Researcher: The target is an XRE-family helix-turn-helix transcriptional regulator from Sphingobacterium, possibly just one domain of it.

Target: MTHYSDIELEIINISLGVTIKLKRLENNLSQLDLGNMSNTDNTIVGRIERSEHISSWLNIYKVSQELNIEFSSLFILKKEIEILKMIDNCLVIEKRLTKEKQSFYNSLKIRIQNLFIELKSANEKPKNIEL

Starting 68-residue minibinder: SEEEEAERKESERAVVAFMEATDDVNDAAEIERIYEELRAKYPNAKLLRPAYLFMLYILRKEQKRAAQ

Co-folded model of the target and the binder:
């Protein structure tokens, strides 16, 4: 079976959370607002957006439907520039950009950059070169 | 284009069906059986495989966390 690498899947995990966060912010909704609209706890909305591990697809689906996100599109492996742009758009829209939020977005950008460095490095390494 | 839109709609149907069918399923072998059935039913759904691989990734991470 052909696999996405764990690096690629973690990138998808992060981009899924950022996509949901960006759409929520674009609609001028709090996590509580979105939670109420999707019949989902607001702390679960936050966990989805932060790409924290969540065992239930149902919450991701319900939230995506309230935001008019095509659910299957959340599983696309996006380019680095697209993900970084989404993070920057979140930063621009944030109404109360606390130090904690700034730190979160900065750390997320660094993590995305590092994941793509790792992905590029893995693709450039010779495989099955003599031992 | 019309073909891109058709593939997008097929992917949406396949991914939703996959996620519904794997609700409460924690066995990777059963998830694979469900994936293979849906792949046959939706042969043009390009996003079904990414969704399947992501589900396995989430399951793998969940099992690793529970073992700690």
């Amino acid at each position: 079976m052909t696999h996405y690498s764990d690096i690629e899947l973690e990138i998808i995990n992060i981009s899924l959370g950022v996509t949901i966060k960006l759409k929520r912010l674009e609609n001028n909704l709090s996590q509580l607002d979105l939670g109420n609209m999707s019949n989902t706890d607001n702390t679960i909305v936050g966990r989805i957006e932060r790409s924290e591990h969540i065992s239930s697809w149902l919450n991701i689906y319900k939230v995506s439907q309230e935001l008019n996100i095509e659910f299957s599109s959340l599983f696309i492996l996006k380019k680095e520039i697209e993900i970084l742009k989404m993070i920057d758009n979140c930063l621009v829209i944030e109404k109360r950009l606390t130090k904690e939020k700034q730190s979160f977005y900065n750390s997320l950008k660094i993590r995305i950059q590092n994941l793509f460095i790792e992905l590029k490095s893995a693709n450039e390494k010779p495989k099955n070169i003599e031992l | 284009s019309e073909e891109e839109e058709a593939e997008r709609k097929e992917s949406e149907r396949a991914v939703v069906a996959f996620m519904e069918a794997t609700d409460d399923v924690n066995d990777a072998a059963e998830i694979e059986r469900i994936y293979e059935e849906l792949r046959a039913k939706y042969p043009n759904a390009k996003l079904l495989r990414p969704a399947y691989l992501f589900m396995l990734y989430i399951l793998r991470k969940e099992q690793k966390r529970a073992a700690q």

Where is the site?

Modeller: The binder's first and third helices meet target helices and loops around Leu9, Trp57, Phe71 and Phe75. All structures and outcomes here are computed predictions, untested by experiment.

Researcher: The first step is Phe54Gln/Lys61Asn. Binder Phe54 touches target Leu9, Ile12, Asn13, Leu16 and Phe75, while Lys61 salt-bridges target Glu10.

Modeller: The pair is predicted to diminish binding and is dropped. No reliable pose emerges, perhaps because glutamine suits that hydrophobic patch poorly.

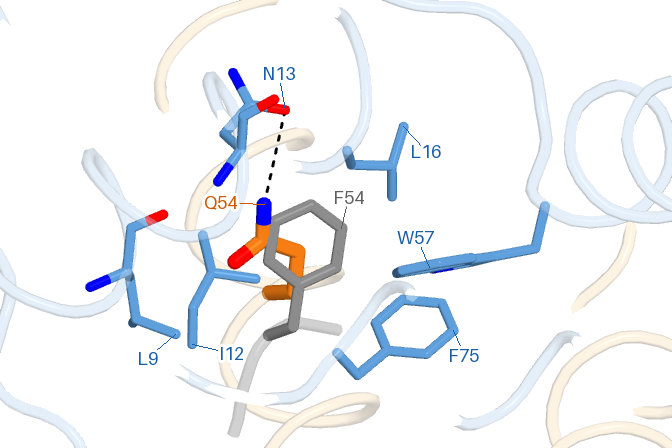
Phe54Gln near target Leu9, Leu16 and Phe75, with the old side chain gray, the new orange and the target blue. Each close-up shows one of several predicted models, with close polar atoms joined by dashes; the text goes by what most predictions agree on, which may be fewer bonds.

Researcher: What about Lys61Asp alone, replacing that Glu10 partner?

Modeller: It is predicted to boost binding greatly and is kept. Asp61 hydrogen-bonds to target His53 instead, though that hardly explains so large a gain.

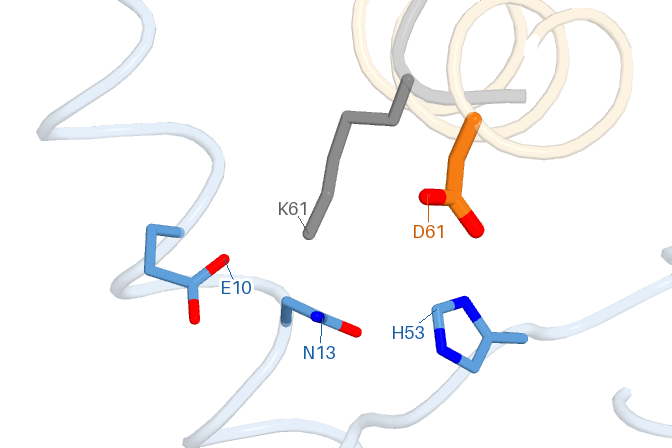
Lys61Asp with target Glu10 and His53.

Researcher: Next is Ser11Leu/Glu12Arg/Val16Ile, in helix 1. Ser11 grazes target Ser72, Glu12 hydrogen-bonds to Ser72 and the Phe71 and Ser72 backbone, and Val16 touches Tyr61 and Phe71.

Modeller: This is less likely to bind, by the model, and is discarded. The pose shifts: Leu11 meets target Glu70 and Ser72, but Arg12 only brushes Gln65, and Ile16 Tyr61. Losing the hydrogen bonds may contribute.

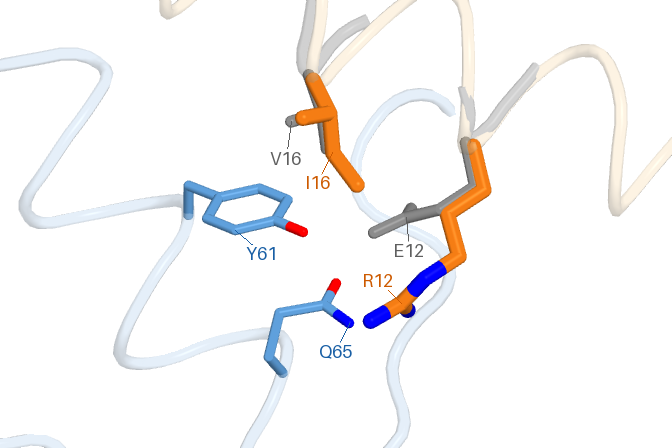
Glu12Arg/Val16Ile near target Tyr61 and Gln65, with the old binder overlaid on the new pose.

Researcher: And Glu12Gln/Ile58Met? Glu12 also lies near target Glu70, and Ile58 skims target Ile54.

Modeller: Together they are predicted to stabilize the complex, and both carry forward. Gln12 keeps the hydrogen bonds without a like charge beside Glu70, and Met58 reaches target Trp57. Either could help.

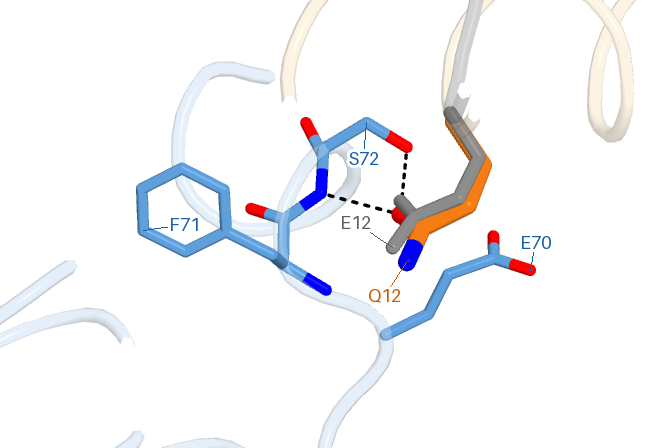
Glu12Gln with target Glu70, Phe71 and Ser72.

Researcher: Now Ser11Asn/Met55Arg/Asp61Lys. Ser11 grazes target Ser72, Met55 rests against Trp57, and Asp61 bonds to His53.

Modeller: These are predicted to boost binding, giving the best design so far. Asn11 still grazes Ser72. Arg55 keeps Trp57 and bonds to the target's Ser55 backbone, while Lys61 regains Glu10 and bonds to the Ser51 backbone. Binder Met19 and Asp23 also gain hydrogen bonds around Trp57. This network may explain the gain, but lysine's return is not shown to help by itself.

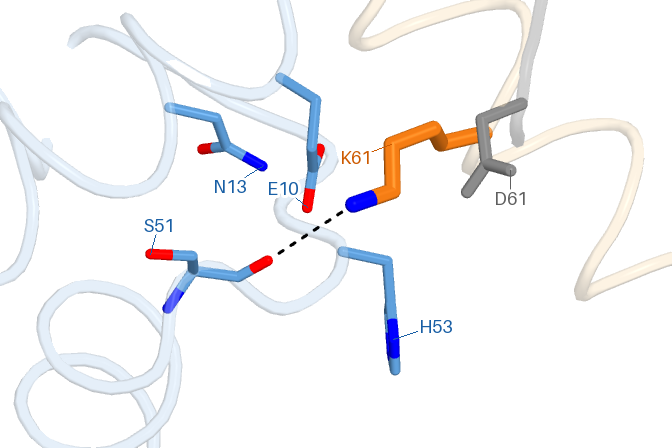
Asp61Lys with target Glu10, Ser51 and His53.

Researcher: What of Phe54Val/Tyr57Ile/Arg65Asn? Phe54 fills its hydrophobic patch, Tyr57 touches target Asp6 and Leu9 and bonds to Glu10, and Arg65 bonds to His53.

Modeller: The set is predicted to destabilize the complex severely and is dropped. Val54 retains only Phe75, Ile57 only Leu9, and Asn65 no lasting partner. The smaller side chains probably leave too much uncovered.

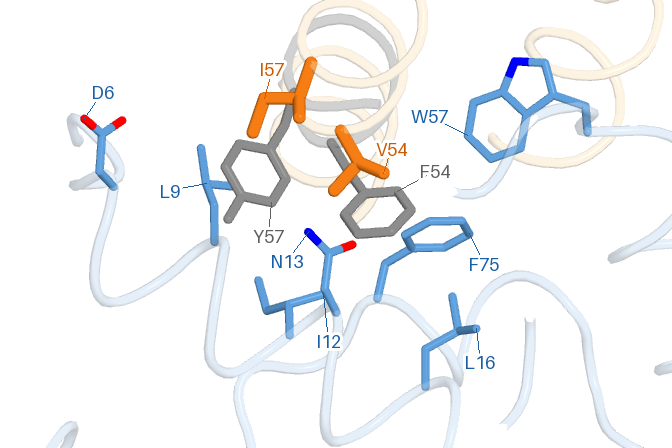
Phe54Val/Tyr57Ile with target Leu9, Leu16 and Phe75.

Researcher: Then Arg55Lys/Arg65Glu? These arginines hydrogen-bond to the target's Ser55 backbone and His53, respectively.

Modeller: Predicted binding is essentially unchanged, so the arginines stay. Lys55 still touches target Trp57, and Glu65 skims Arg47 and His53. Both hydrogen bonds appear dispensable.

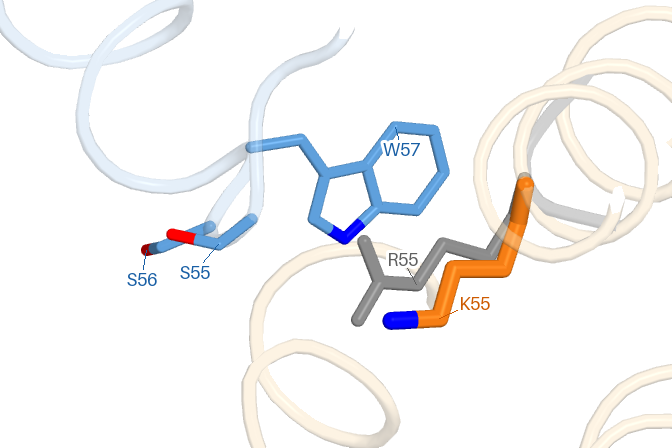
Arg55Lys with target Ser55 and Trp57.

Researcher: Consider Phe18Leu/Arg65Gln. Phe18 leans on target Trp57, and Arg65 on His53.

Modeller: This is about as likely to bind, by the model, and is not adopted. Both replacements touch the same partners, which seems sufficient.

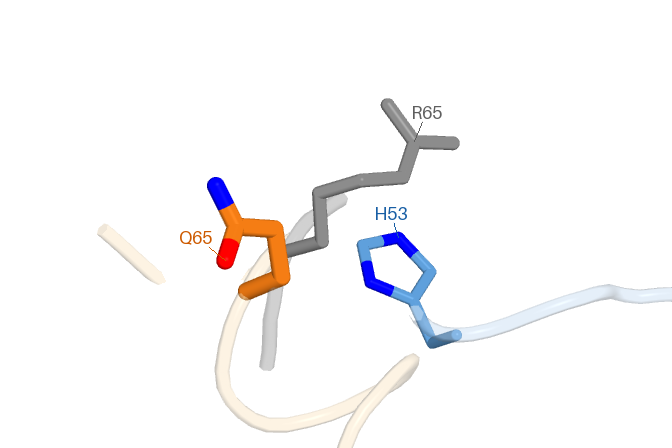
Arg65Gln with target His53.

Researcher: How about Phe18Leu/Ala29Asp/Lys64Ala? Of those binder residues, only Phe18 steadily contacts the target.

Modeller: Predicted stability holds level, and the best design so far stands. Leu18 meets target Trp57, while the other two remain out of contact, probably explaining their tolerance.

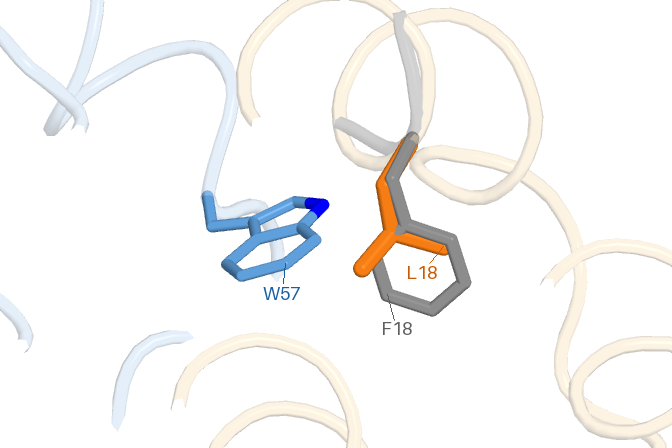
Phe18Leu with target Trp57.

Researcher: And Phe18Leu alone, against that tryptophan?

Modeller: Again predicted binding is similar, and Phe18 stays. Leucine maintains the contact, so an aromatic ring seems unnecessary.

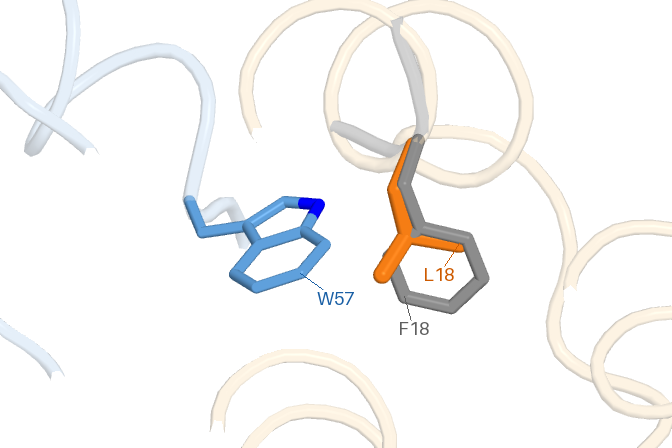
Phe18Leu beside target Trp57.

Researcher: Next comes Ala51Ser/Phe54Gln/Arg60Tyr. Ala51 and Phe54 both touch target Phe75, and Arg60 salt-bridges Asp6.

Modeller: It is far less likely to bind, by the model, and is rejected. No dependable pose forms. Polar groups facing the hydrophobic patch are plausible culprits, though the changes are not separated.

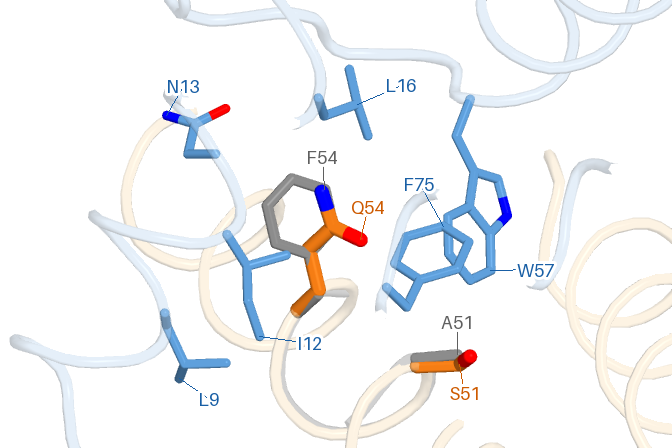
Phe54Gln/Ala51Ser near target Leu16, Trp57 and Phe75, with the variant overlaid on the earlier pose.

Researcher: What about Phe18Met/Arg60Glu, at the contacts with target Trp57 and Asp6?

Modeller: Little difference in stability is predicted, and neither is kept. Met18 still touches Trp57. Glu60 puts a like charge near Asp6, so that salt bridge apparently matters little.

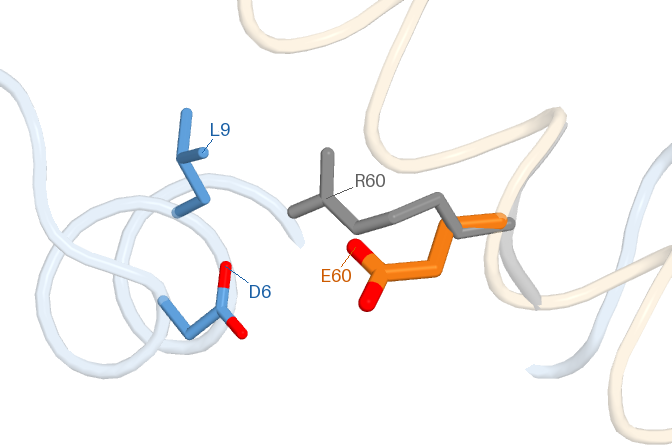
Arg60Glu with target Asp6 and Leu9.

Researcher: Now Asp23Leu, in a binder loop. Asp23 hydrogen-bonds to target Ser56 and the backbone of Trp57 and Leu58.

Modeller: Predicted binding stays about the same, and Asp23 remains. Leu23 touches only Leu58, and hydrogen bonds from binder Met19 and Thr22 to Trp57 vanish too. Hydrophobic contact may compensate, or those bonds may contribute little.

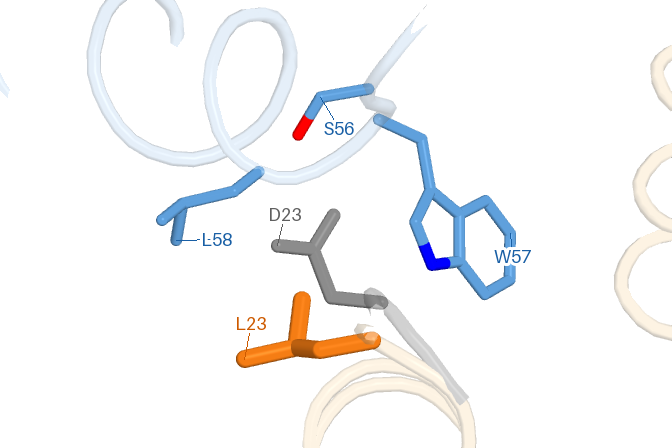
Asp23Leu with target Ser56, Trp57 and Leu58.

Researcher: And Met19Asp/Phe54Tyr/Arg65Gln? Met19 nestles among target Trp57, Leu58, Tyr61 and Phe71, Phe54 covers its patch, and Arg65 meets His53.

Modeller: These are predicted to diminish binding sharply and are discarded. The model finds no convincing pose. Gln65 is tolerated in an earlier step, so suspicion falls on burying aspartate's charge or tyrosine's hydroxyl.

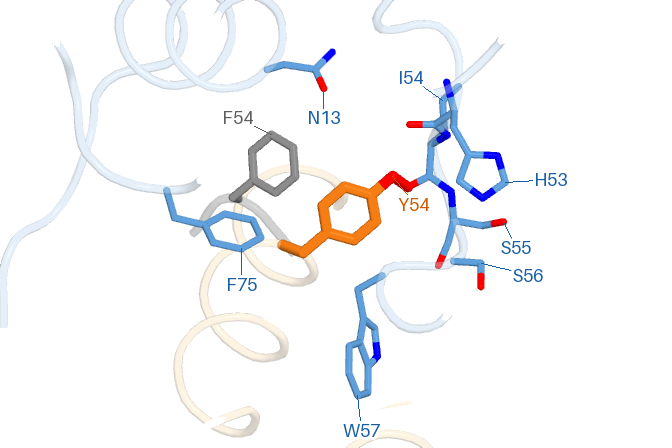
Phe54Tyr with target Asn13, Trp57 and Phe75.

Researcher: What does Arg8Lys do? Arg8 salt-bridges target Glu70.

Modeller: It leaves predicted stability much as it is and is not retained. Lys8 only brushes Glu70, suggesting that this bridge is optional too.

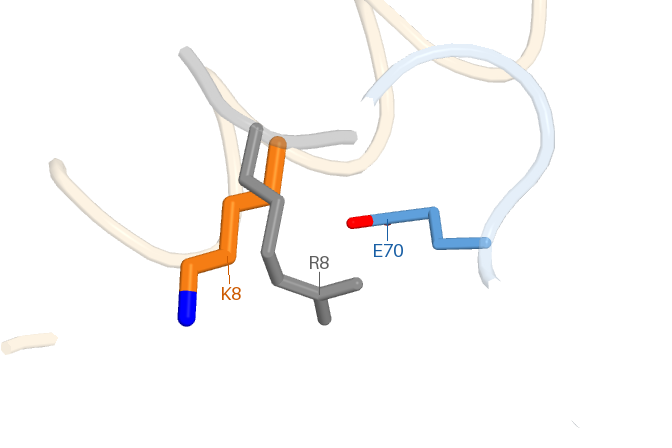
Arg8Lys with target Glu70.

Researcher: Then Ala51Lys/Arg55Glu? Ala51 faces target Phe75, while Arg55 contacts Ser55 and Trp57.

Modeller: The pair is predicted to destabilize the complex greatly and is dropped. Lys51 presses against target Trp57, Phe71 and Phe75, and Glu55 bonds to Trp57, but binder Phe18, Met19 and Thr22 lose interactions with that tryptophan. A long, charged side chain may crowd the aromatic cluster, though Glu55 could share responsibility.

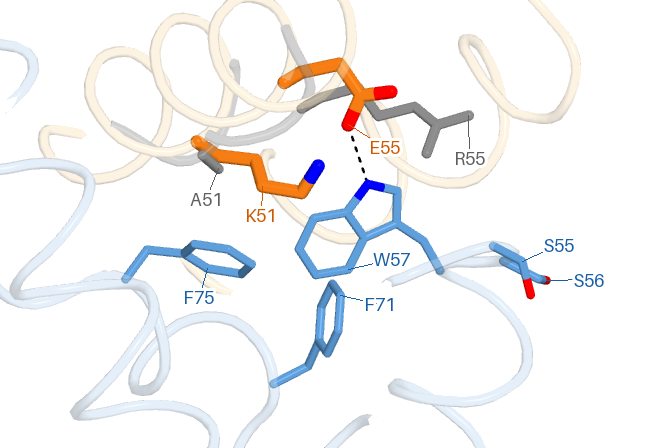
Ala51Lys/Arg55Glu with target Trp57, Phe71 and Phe75.

Researcher: What about Phe18Pro/Leu53Phe/Arg65Tyr? Phe18 touches target Trp57, Leu53 touches Tyr4 and Leu9, and Arg65 touches His53.

Modeller: By the model, this is much less likely to bind, and it is set aside. Phe53 adds target His3 and Tyr65 keeps His53, but Pro18 loses Trp57, as do the hydrogen bonds from binder Met19 and Thr22. Proline may distort helix 1.

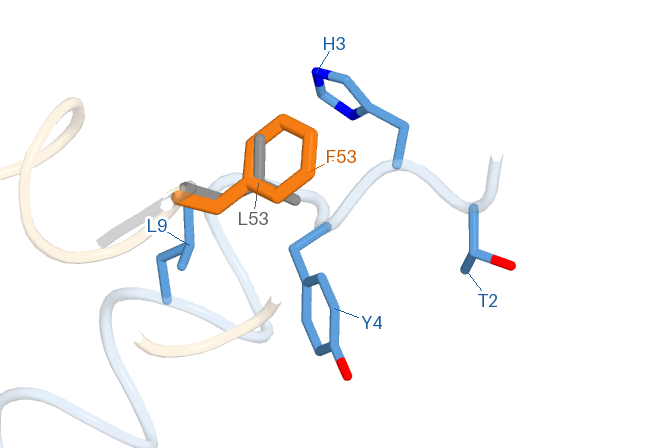
Leu53Phe with target His3, Tyr4 and Leu9.

Researcher: Which design is best overall?

Modeller: The one carrying Ser11Asn/Glu12Gln/Met55Arg/Ile58Met, with position 61 back at lysine. It is far more likely to bind than the start, by the model, and its predicted interface is confident.

Final design: SEEEEAERKENQRAVVAFMEATDDVNDAAEIERIYEELRAKYPNAKLLRPAYLFRLYMLRKEQKRAAQ

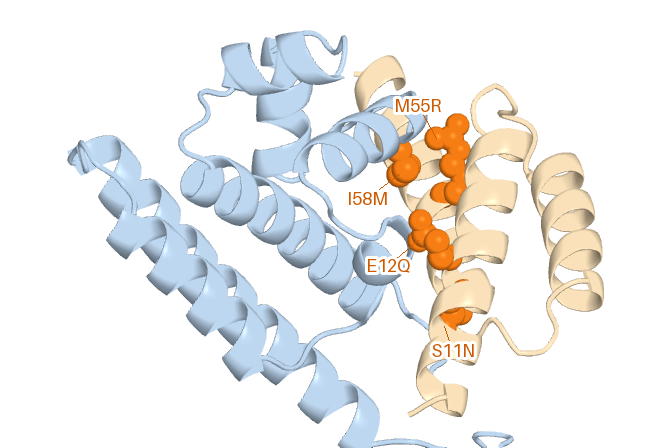
The final complex, with the target pale blue, the binder pale orange and side chains differing from the start as orange spheres.

Researcher: So what does this target want?

Modeller: The predictions favor a hydrophobic center, although most evidence comes from combined changes. On the binder, that means phenylalanine at 54 against target Ile12, Leu16 and Phe75, small Ala51 beside it, and Val15, Val16 and Met19 around target Phe71. Binder position 18 accepts phenylalanine, leucine or methionine against target Trp57, which Met58 and Arg55 also cover.

Around that center, they favor neutral, hydrogen-bonding Gln12 by target Phe71 and Ser72, and Tyr57 by target Leu9 and Glu10. Binder position 61 can use aspartate or lysine, depending on context, while 8, 23, 60 and 65 tolerate the replacements seen without gain. The predictions argue against polar or charged residues in the center, shrinking the binder's Phe54 and Tyr57 together, and proline within helix 1.